# Fitting a nanobody to arsenate reductase

A surface that mixes charged and greasy groups poses a double problem. A binder must cover the hydrocarbon, yet replace the hydrogen bonds that polar groups lose when water is displaced. The site on this arsenate reductase from Alphaproteobacteria is such a surface, spread over helix, strand and loop.

Target sequence: MLKDSTLKVWGLKNCDTCKKATKWLDAENIDYEFLDIRNPTPDQATLKHWLSEAGDKILINRRSTSWRNLSDEQKNSTTEQQFLTLITENPTLIKRPVFVKHSVKQDEKTQITVGFNAKNPPF

Starting nanobody (VHH): EVQLVESGGGLVQTGGSLRLSCTASGSISNFVYMGWYRQVPGTQYELVAGITRRGRTYYEDSVKGRFTISRDNAKNTLYLQMNSLKPEDTGMYYCAGLTELSLGKSWGQGTQVTVSS

All structures here, and all gains, losses and ties, are computed rather than measured. Numbering is sequential along each chain, not by an antibody scheme. Every swap is in the binder and is made on the current lead, the best design so far.

## Arg54Asn + Leu98Arg + Leu101Tyr + Gly104Leu

Versus the current lead, this variant is predicted to bind far worse. No reliable pose emerges. In the lead, binder Leu98 rests on target Pro121 and Phe123, a greasy patch that may not suit a charge, but any of the four swaps could be responsible.

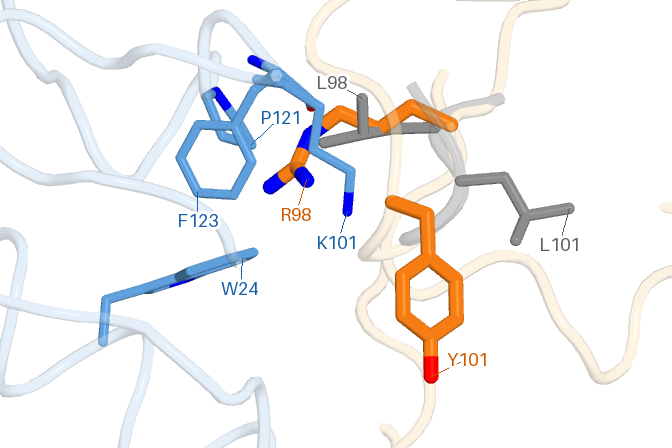
Leu98Arg and Leu101Tyr, overlaid on the earlier pose, near target Lys101, Pro121 and Phe123, with old side chains gray, new ones orange and target residues blue. These views use one predicted model apiece and draw its polar contacts as dashes; only those that persist from model to model count as bonds in the text.

## Tyr58Phe

With Tyr58Phe in place, the target is predicted to be engaged worse than by the current lead. Removing this CDR2 hydroxyl costs a hydrogen bond to target Trp24. The ring keeps target Lys119 but loses Ala118, and a new backbone bond from binder Arg54 to target Glu28 apparently does not compensate.

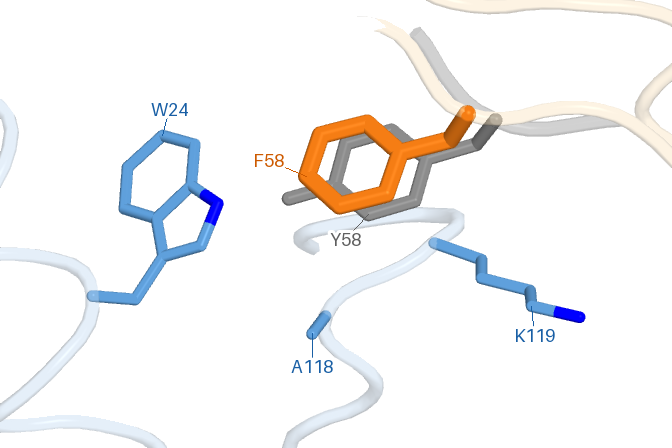
Tyr58Phe with target Trp24, Ala118 and Lys119.

## Val32Ile + Tyr33Asn + Tyr59Thr

This trio, compared with the current lead, is predicted to reduce affinity greatly. Its placement is uncertain. In the lead's CDR1, Val32 touches target Ile30, while Tyr33 covers target Pro121 and hydrogen-bonds to the Lys119 backbone. Asparagine may be too short for both jobs, though its effect is not isolated.

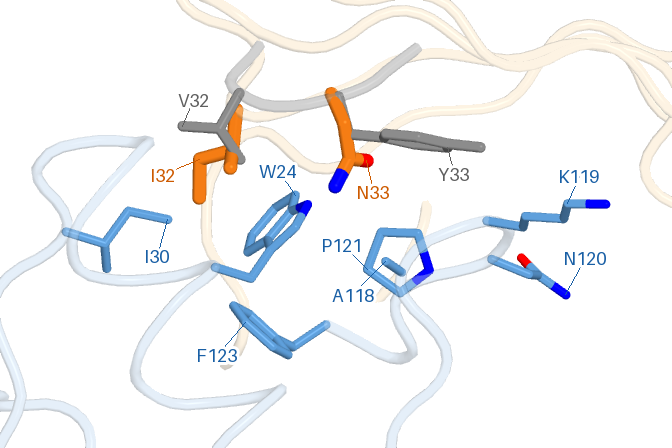
Tyr33Asn and Val32Ile, overlaid on the earlier pose, near target Ile30, Lys119 and Pro121.

## Arg54Val

Versus the current lead, Arg54Val is expected to bind far worse. The model cannot place it with confidence. The CDR2 arginine hydrogen-bonds to the backbone of target Ala27 and lies against Glu28. Valine has no polar group, which plausibly suits this acidic spot poorly.

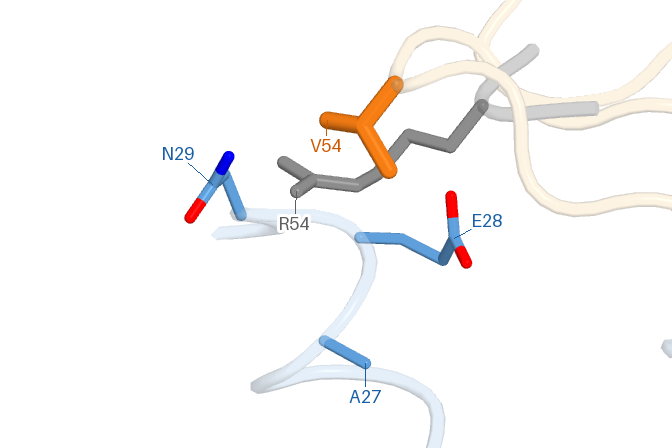
Arg54Val with target Ala27, Glu28 and Asn29.

## Leu98Met + Leu101Trp + Ser102Asn + Leu103Trp

With these CDR3 swaps in place, modelled engagement is far worse than for the current lead. No dependable pose results. Binder Leu103 nestles among target residues including Phe99, Lys101, Thr113 and Phe123. Tryptophan may overfill that space, but the other swaps cloud the inference.

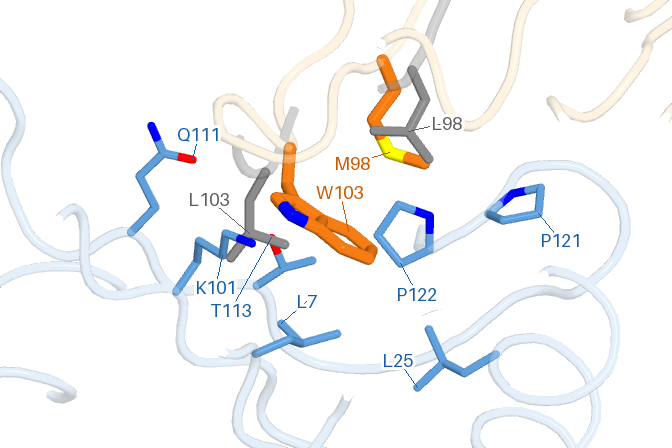
Leu103Trp and Leu98Met with target Lys101, Gln111, Thr113 and Pro121.

## Tyr33His + Glu100Asp + Leu103Phe + Gly104Val

This set, compared with the current lead, is predicted to reduce affinity sharply. It shortens binder Glu100, which leans on target Ile30, enlarges two CDR3 residues and replaces the CDR1 tyrosine. Crowding is possible, but without a trustworthy pose the cause stays open.

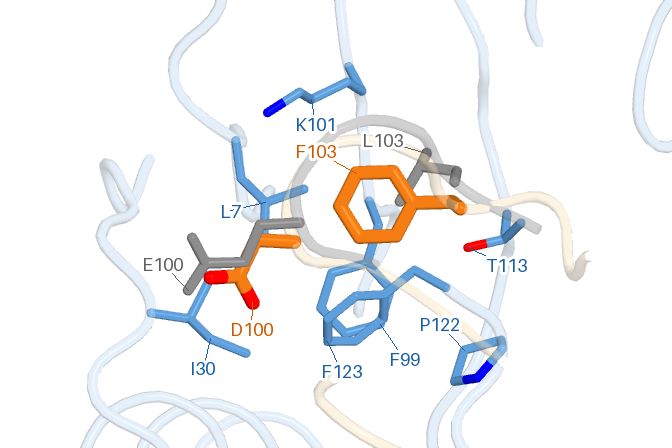
Leu103Phe and Glu100Asp, overlaid on the earlier pose, near target Ile30, Phe99 and Phe123.

## Tyr33Phe + Thr52Ser + Leu103Ile

Versus the current lead, this variant is predicted to bind far worse. Its pose is unresolved, although each swap looks conservative. Phenylalanine lacks the hydroxyl for bonding to target Lys119, serine offers less surface to target Glu28, and isoleucine branches differently. Their separate effects are unknown.

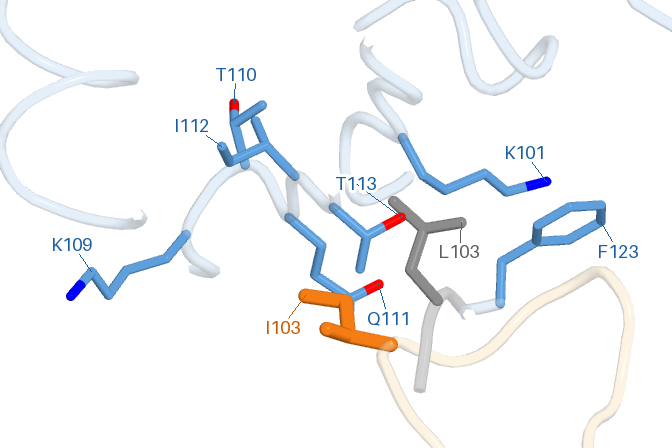
Leu103Ile, overlaid on the earlier pose, near target Lys101, Gln111 and Phe123.

## Arg56Tyr

With Arg56Tyr in place, computed engagement falls far below that of the current lead. No credible pose remains. The CDR2 arginine forms a salt bridge with target Glu28, which neutral tyrosine cannot reproduce, suggesting that this charge pair anchors the loop.

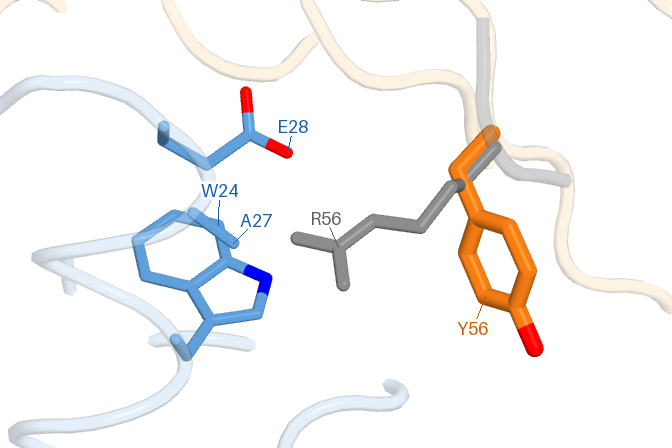
Arg56Tyr with target Trp24, Ala27 and Glu28.

## Tyr33Val + Arg53Tyr + Lys105Tyr

This combination, compared with the current lead, is predicted to reduce affinity. The nanobody docks differently. The original residues bond to the backbone at target Lys119, Glu28 and Pro121, respectively. Now binder Val33 and Tyr105 meet target Ser103 and Val104, while binder Tyr53 bonds to target Glu33, apparently a poorer arrangement.

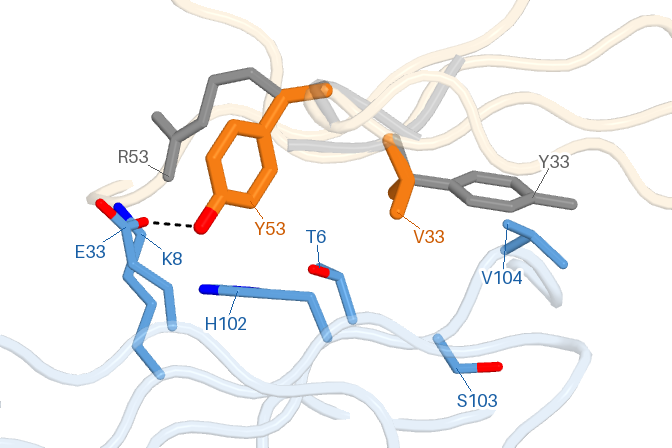
Tyr33Val and Arg53Tyr, with the old binder laid onto the new pose, near target Glu33, Ser103 and Val104.

## Thr52Asp

Versus the current lead, Thr52Asp is expected to bind far worse. It finds no convincing pose. The CDR2 threonine touches and hydrogen-bonds to target Glu28, so aspartate would probably force two negative charges together.

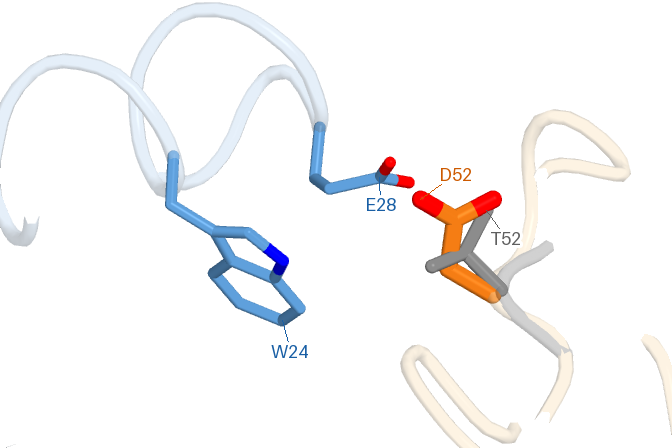
Thr52Asp, overlaid on the earlier pose, near target Trp24 and Glu28.

## Arg54Thr

With Arg54Thr in place, the target is predicted to be engaged about as well as by the current lead. Threonine trades the bond to target Ala27 for one to Glu28. Valine is nearly the same shape, so the hydroxyl probably explains their different outcomes. The lead stays unchanged.

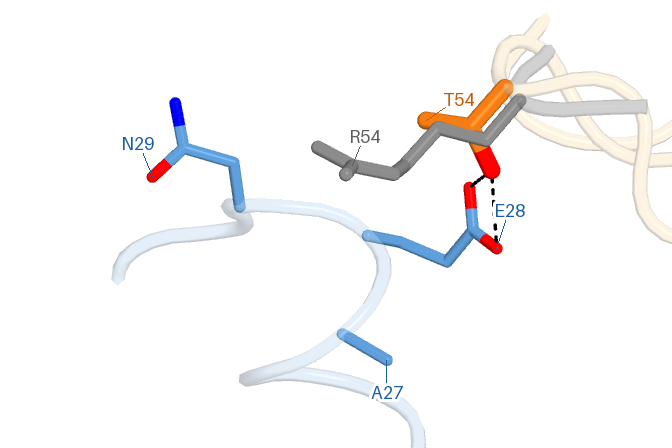
Arg54Thr with target Ala27, Glu28 and Asn29.

## Val32Ile + Tyr33Asn + Leu98Lys + Gly104Ala

This variant, compared with the current lead, is predicted to reduce affinity greatly. Its docking is uncertain. Binder Tyr33 and Leu98 both cover target Pro121, and polar replacements may undo that packing, though neither is tested alone.

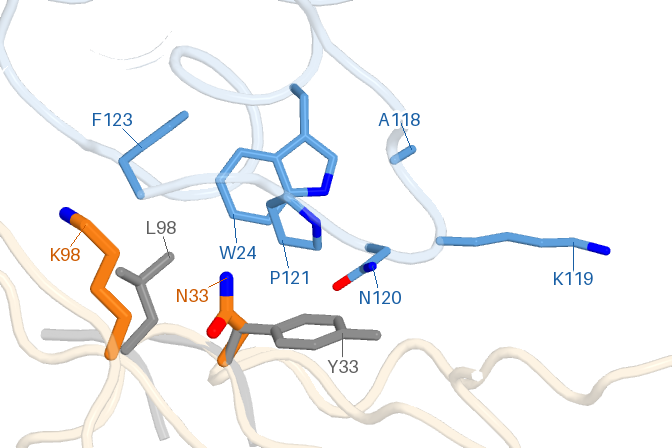
Tyr33Asn and Leu98Lys, overlaid on the earlier pose, near target Lys119, Pro121 and Phe123.

## Arg54Thr + Leu101Ala + Leu103Ile

Versus the current lead, this variant is predicted to bind better. All three swaps carry forward. Binder Thr54 bonds to target Glu28 through both side chain and backbone, while binder Ala101, like the leucine before it, only grazes the target. Binder Ile103 leaves target Phe99 and Phe123, keeps Lys101 and Gln111, and reaches Ser103, Lys109 and Thr110.

CDR3 also gains backbone bonds, although binder Lys105 loses its bond to target Pro121. Because Arg54Thr alone is neutral, the resettled CDR3 is the likelier source of the gain, but its two swaps cannot be separated.

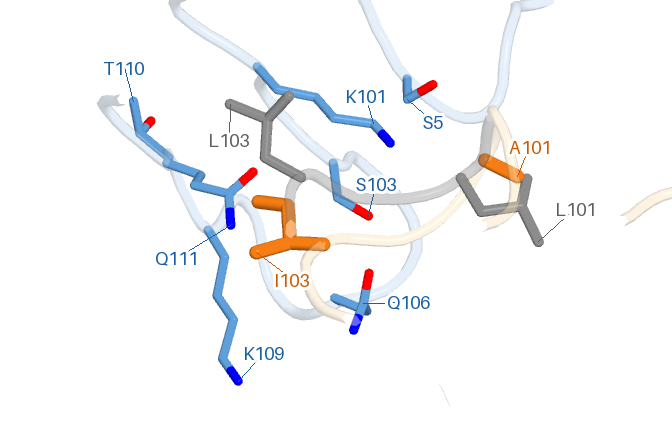
Leu103Ile and Leu101Ala with target Lys101, Ser103, Gln106, Lys109 and Gln111.

## Glu100Leu

With Glu100Leu in place, modelled engagement is worse than for the current lead. Leucine keeps contact with target Ile30 and removes a negative charge near target Asp31. However, hydrogen bonds to target Ser5 and the Asp31 backbone disappear, and binder Ile103 slips off target Lys109 and Thr110. These losses seem to dominate in this version of the loop.

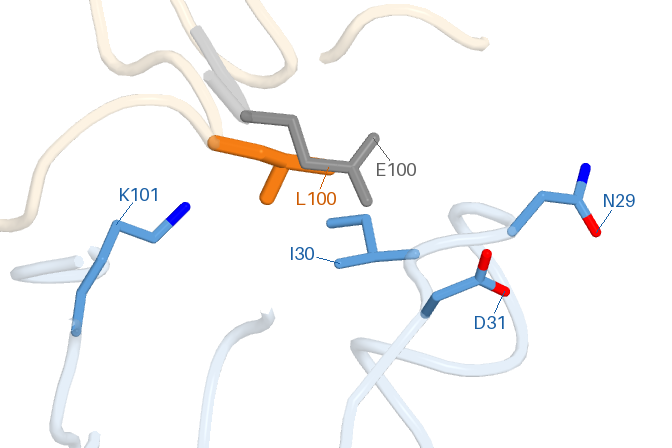
Glu100Leu with target Ile30, Asp31 and Lys101.

## Tyr33Arg + Thr52Tyr + Lys105Arg

This trio, compared with the current lead, is predicted to reduce affinity sharply. No reliable pose is found. Binder Thr52 fits against target Trp24 and Glu28, where tyrosine may be too bulky, and position 33 loses the ring that covers target Pro121. Neither explanation is isolated.

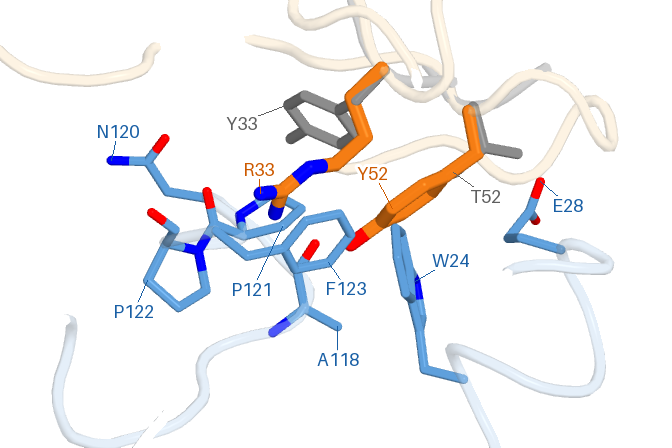
Thr52Tyr and Tyr33Arg, overlaid on the earlier pose, near target Trp24, Glu28 and Pro121.

## Lys105Arg

Versus the current lead, Lys105Arg is predicted to bind better. It is carried forward. The CDR3 lysine now only brushes target Asn120 and Pro121, whereas arginine hydrogen-bonds to Asn120 and the Pro121 backbone. Its longer reach and multiple donors probably outweigh a lost backbone bond between binder Glu100 and target Lys101. The preceding variant's loss therefore more likely stems from its other swaps.

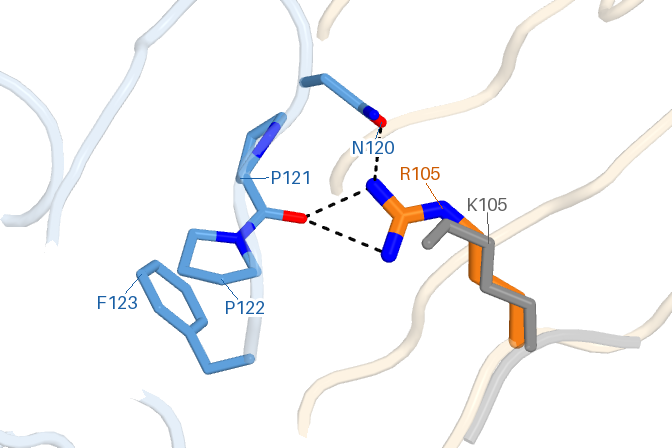
Lys105Arg with target Asn120, Pro121 and Pro122.

## Tyr58Phe + Thr99Glu + Glu100Leu + Ser102Leu

With these swaps in place, the target is predicted to be engaged better than by the current lead. All four are kept. Binder Leu100 touches target Phe123 as well as Ile30, and binder Leu102 adds packing on target Gln106. Binder Glu99 retains its backbone bond to target Lys101, and binder Gly104 gains one to target Gln111.

Binder Phe58 keeps target Ala118 and Lys119 but gives up the Trp24 bond, and binder Arg53 releases target Glu28. Tyr58Phe and Glu100Leu each fare worse alone on earlier leads, so either their effects depend on context or the other swaps outweigh them.

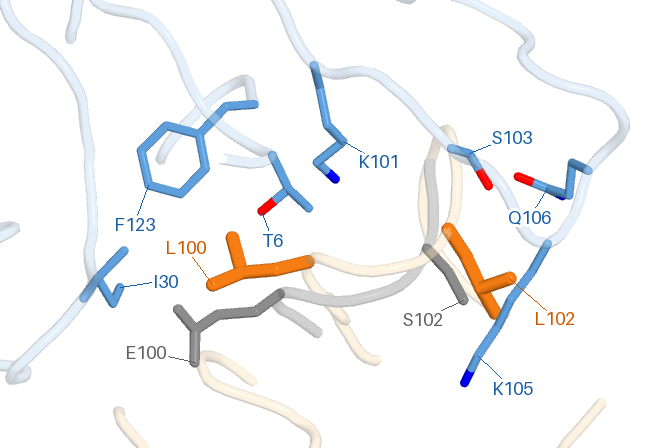
Glu100Leu and Ser102Leu with target Ile30, Gln106 and Phe123.

## Thr54Lys + Arg56Leu + Ala101Tyr + Arg105Tyr

This set, compared with the current lead, is predicted to reduce affinity greatly. Binder Leu56 makes no lasting contact, forfeiting the salt bridge to target Glu28, and binder Lys54 lacks threonine's side-chain bond to that residue. Binder Tyr101 loses packing on target Lys105, and binder Tyr105 loses the bond to target Asn120. The salt bridge from binder Asp61 to target Lys119 also goes. Losing Arg56 is a plausible contributor, given the Arg56Tyr result.

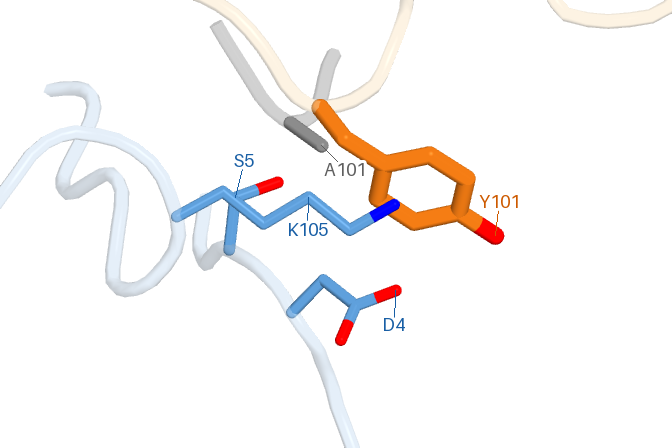
Ala101Tyr with target Asp4, Ser5 and Lys105.

## What this target wants from a binder

The best design carries Arg54Thr + Tyr58Phe + Thr99Glu + Glu100Leu + Leu101Ala + Ser102Leu + Leu103Ile + Lys105Arg. It is predicted to bind far better than the starting nanobody, with a confidently modelled interface.

Final sequence: EVQLVESGGGLVQTGGSLRLSCTASGSISNFVYMGWYRQVPGTQYELVAGITRTGRTFYEDSVKGRFTISRDNAKNTLYLQMNSLKPEDTGMYYCAGLELALIGRSWGQGTQVTVSS

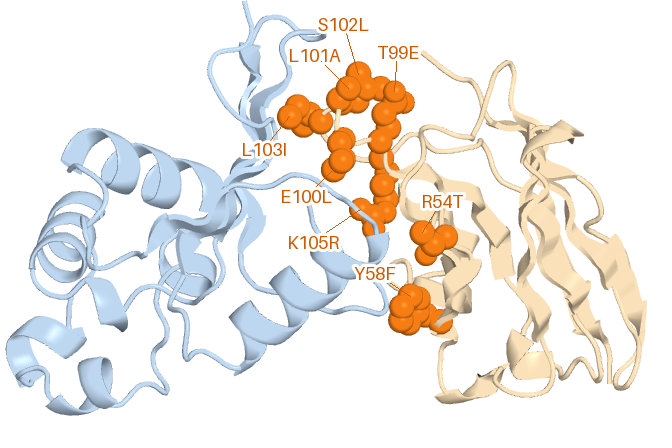
The final complex, with the target pale blue, the binder pale orange and side chains that differ from the start as orange spheres.

The predictions favor surrounding target Glu28 with hydrogen-bond donors and a positive charge: binder Thr52, Thr54 and Arg56. At the target's Ala118–Pro121 loop, they favor aromatic rings at binder positions 33 and 58 and arginine at 105, supported by framework Tyr37, Leu47 and Asp61.

In CDR3, the favored design sets aliphatic side chains at 98, 100, 102 and 103 against target Ile30, Phe123 and the Lys101–Gln111 stretch, with backbone hydrogen bonds holding the loop. These preferences are less certain because they rest largely on combined swaps.

The predictions disfavor an acid at binder position 52, valine at 54 and loss of Arg56. More tentatively, they disfavor replacing binder Tyr33, placing a charge at 98 or putting an aromatic ring at 103.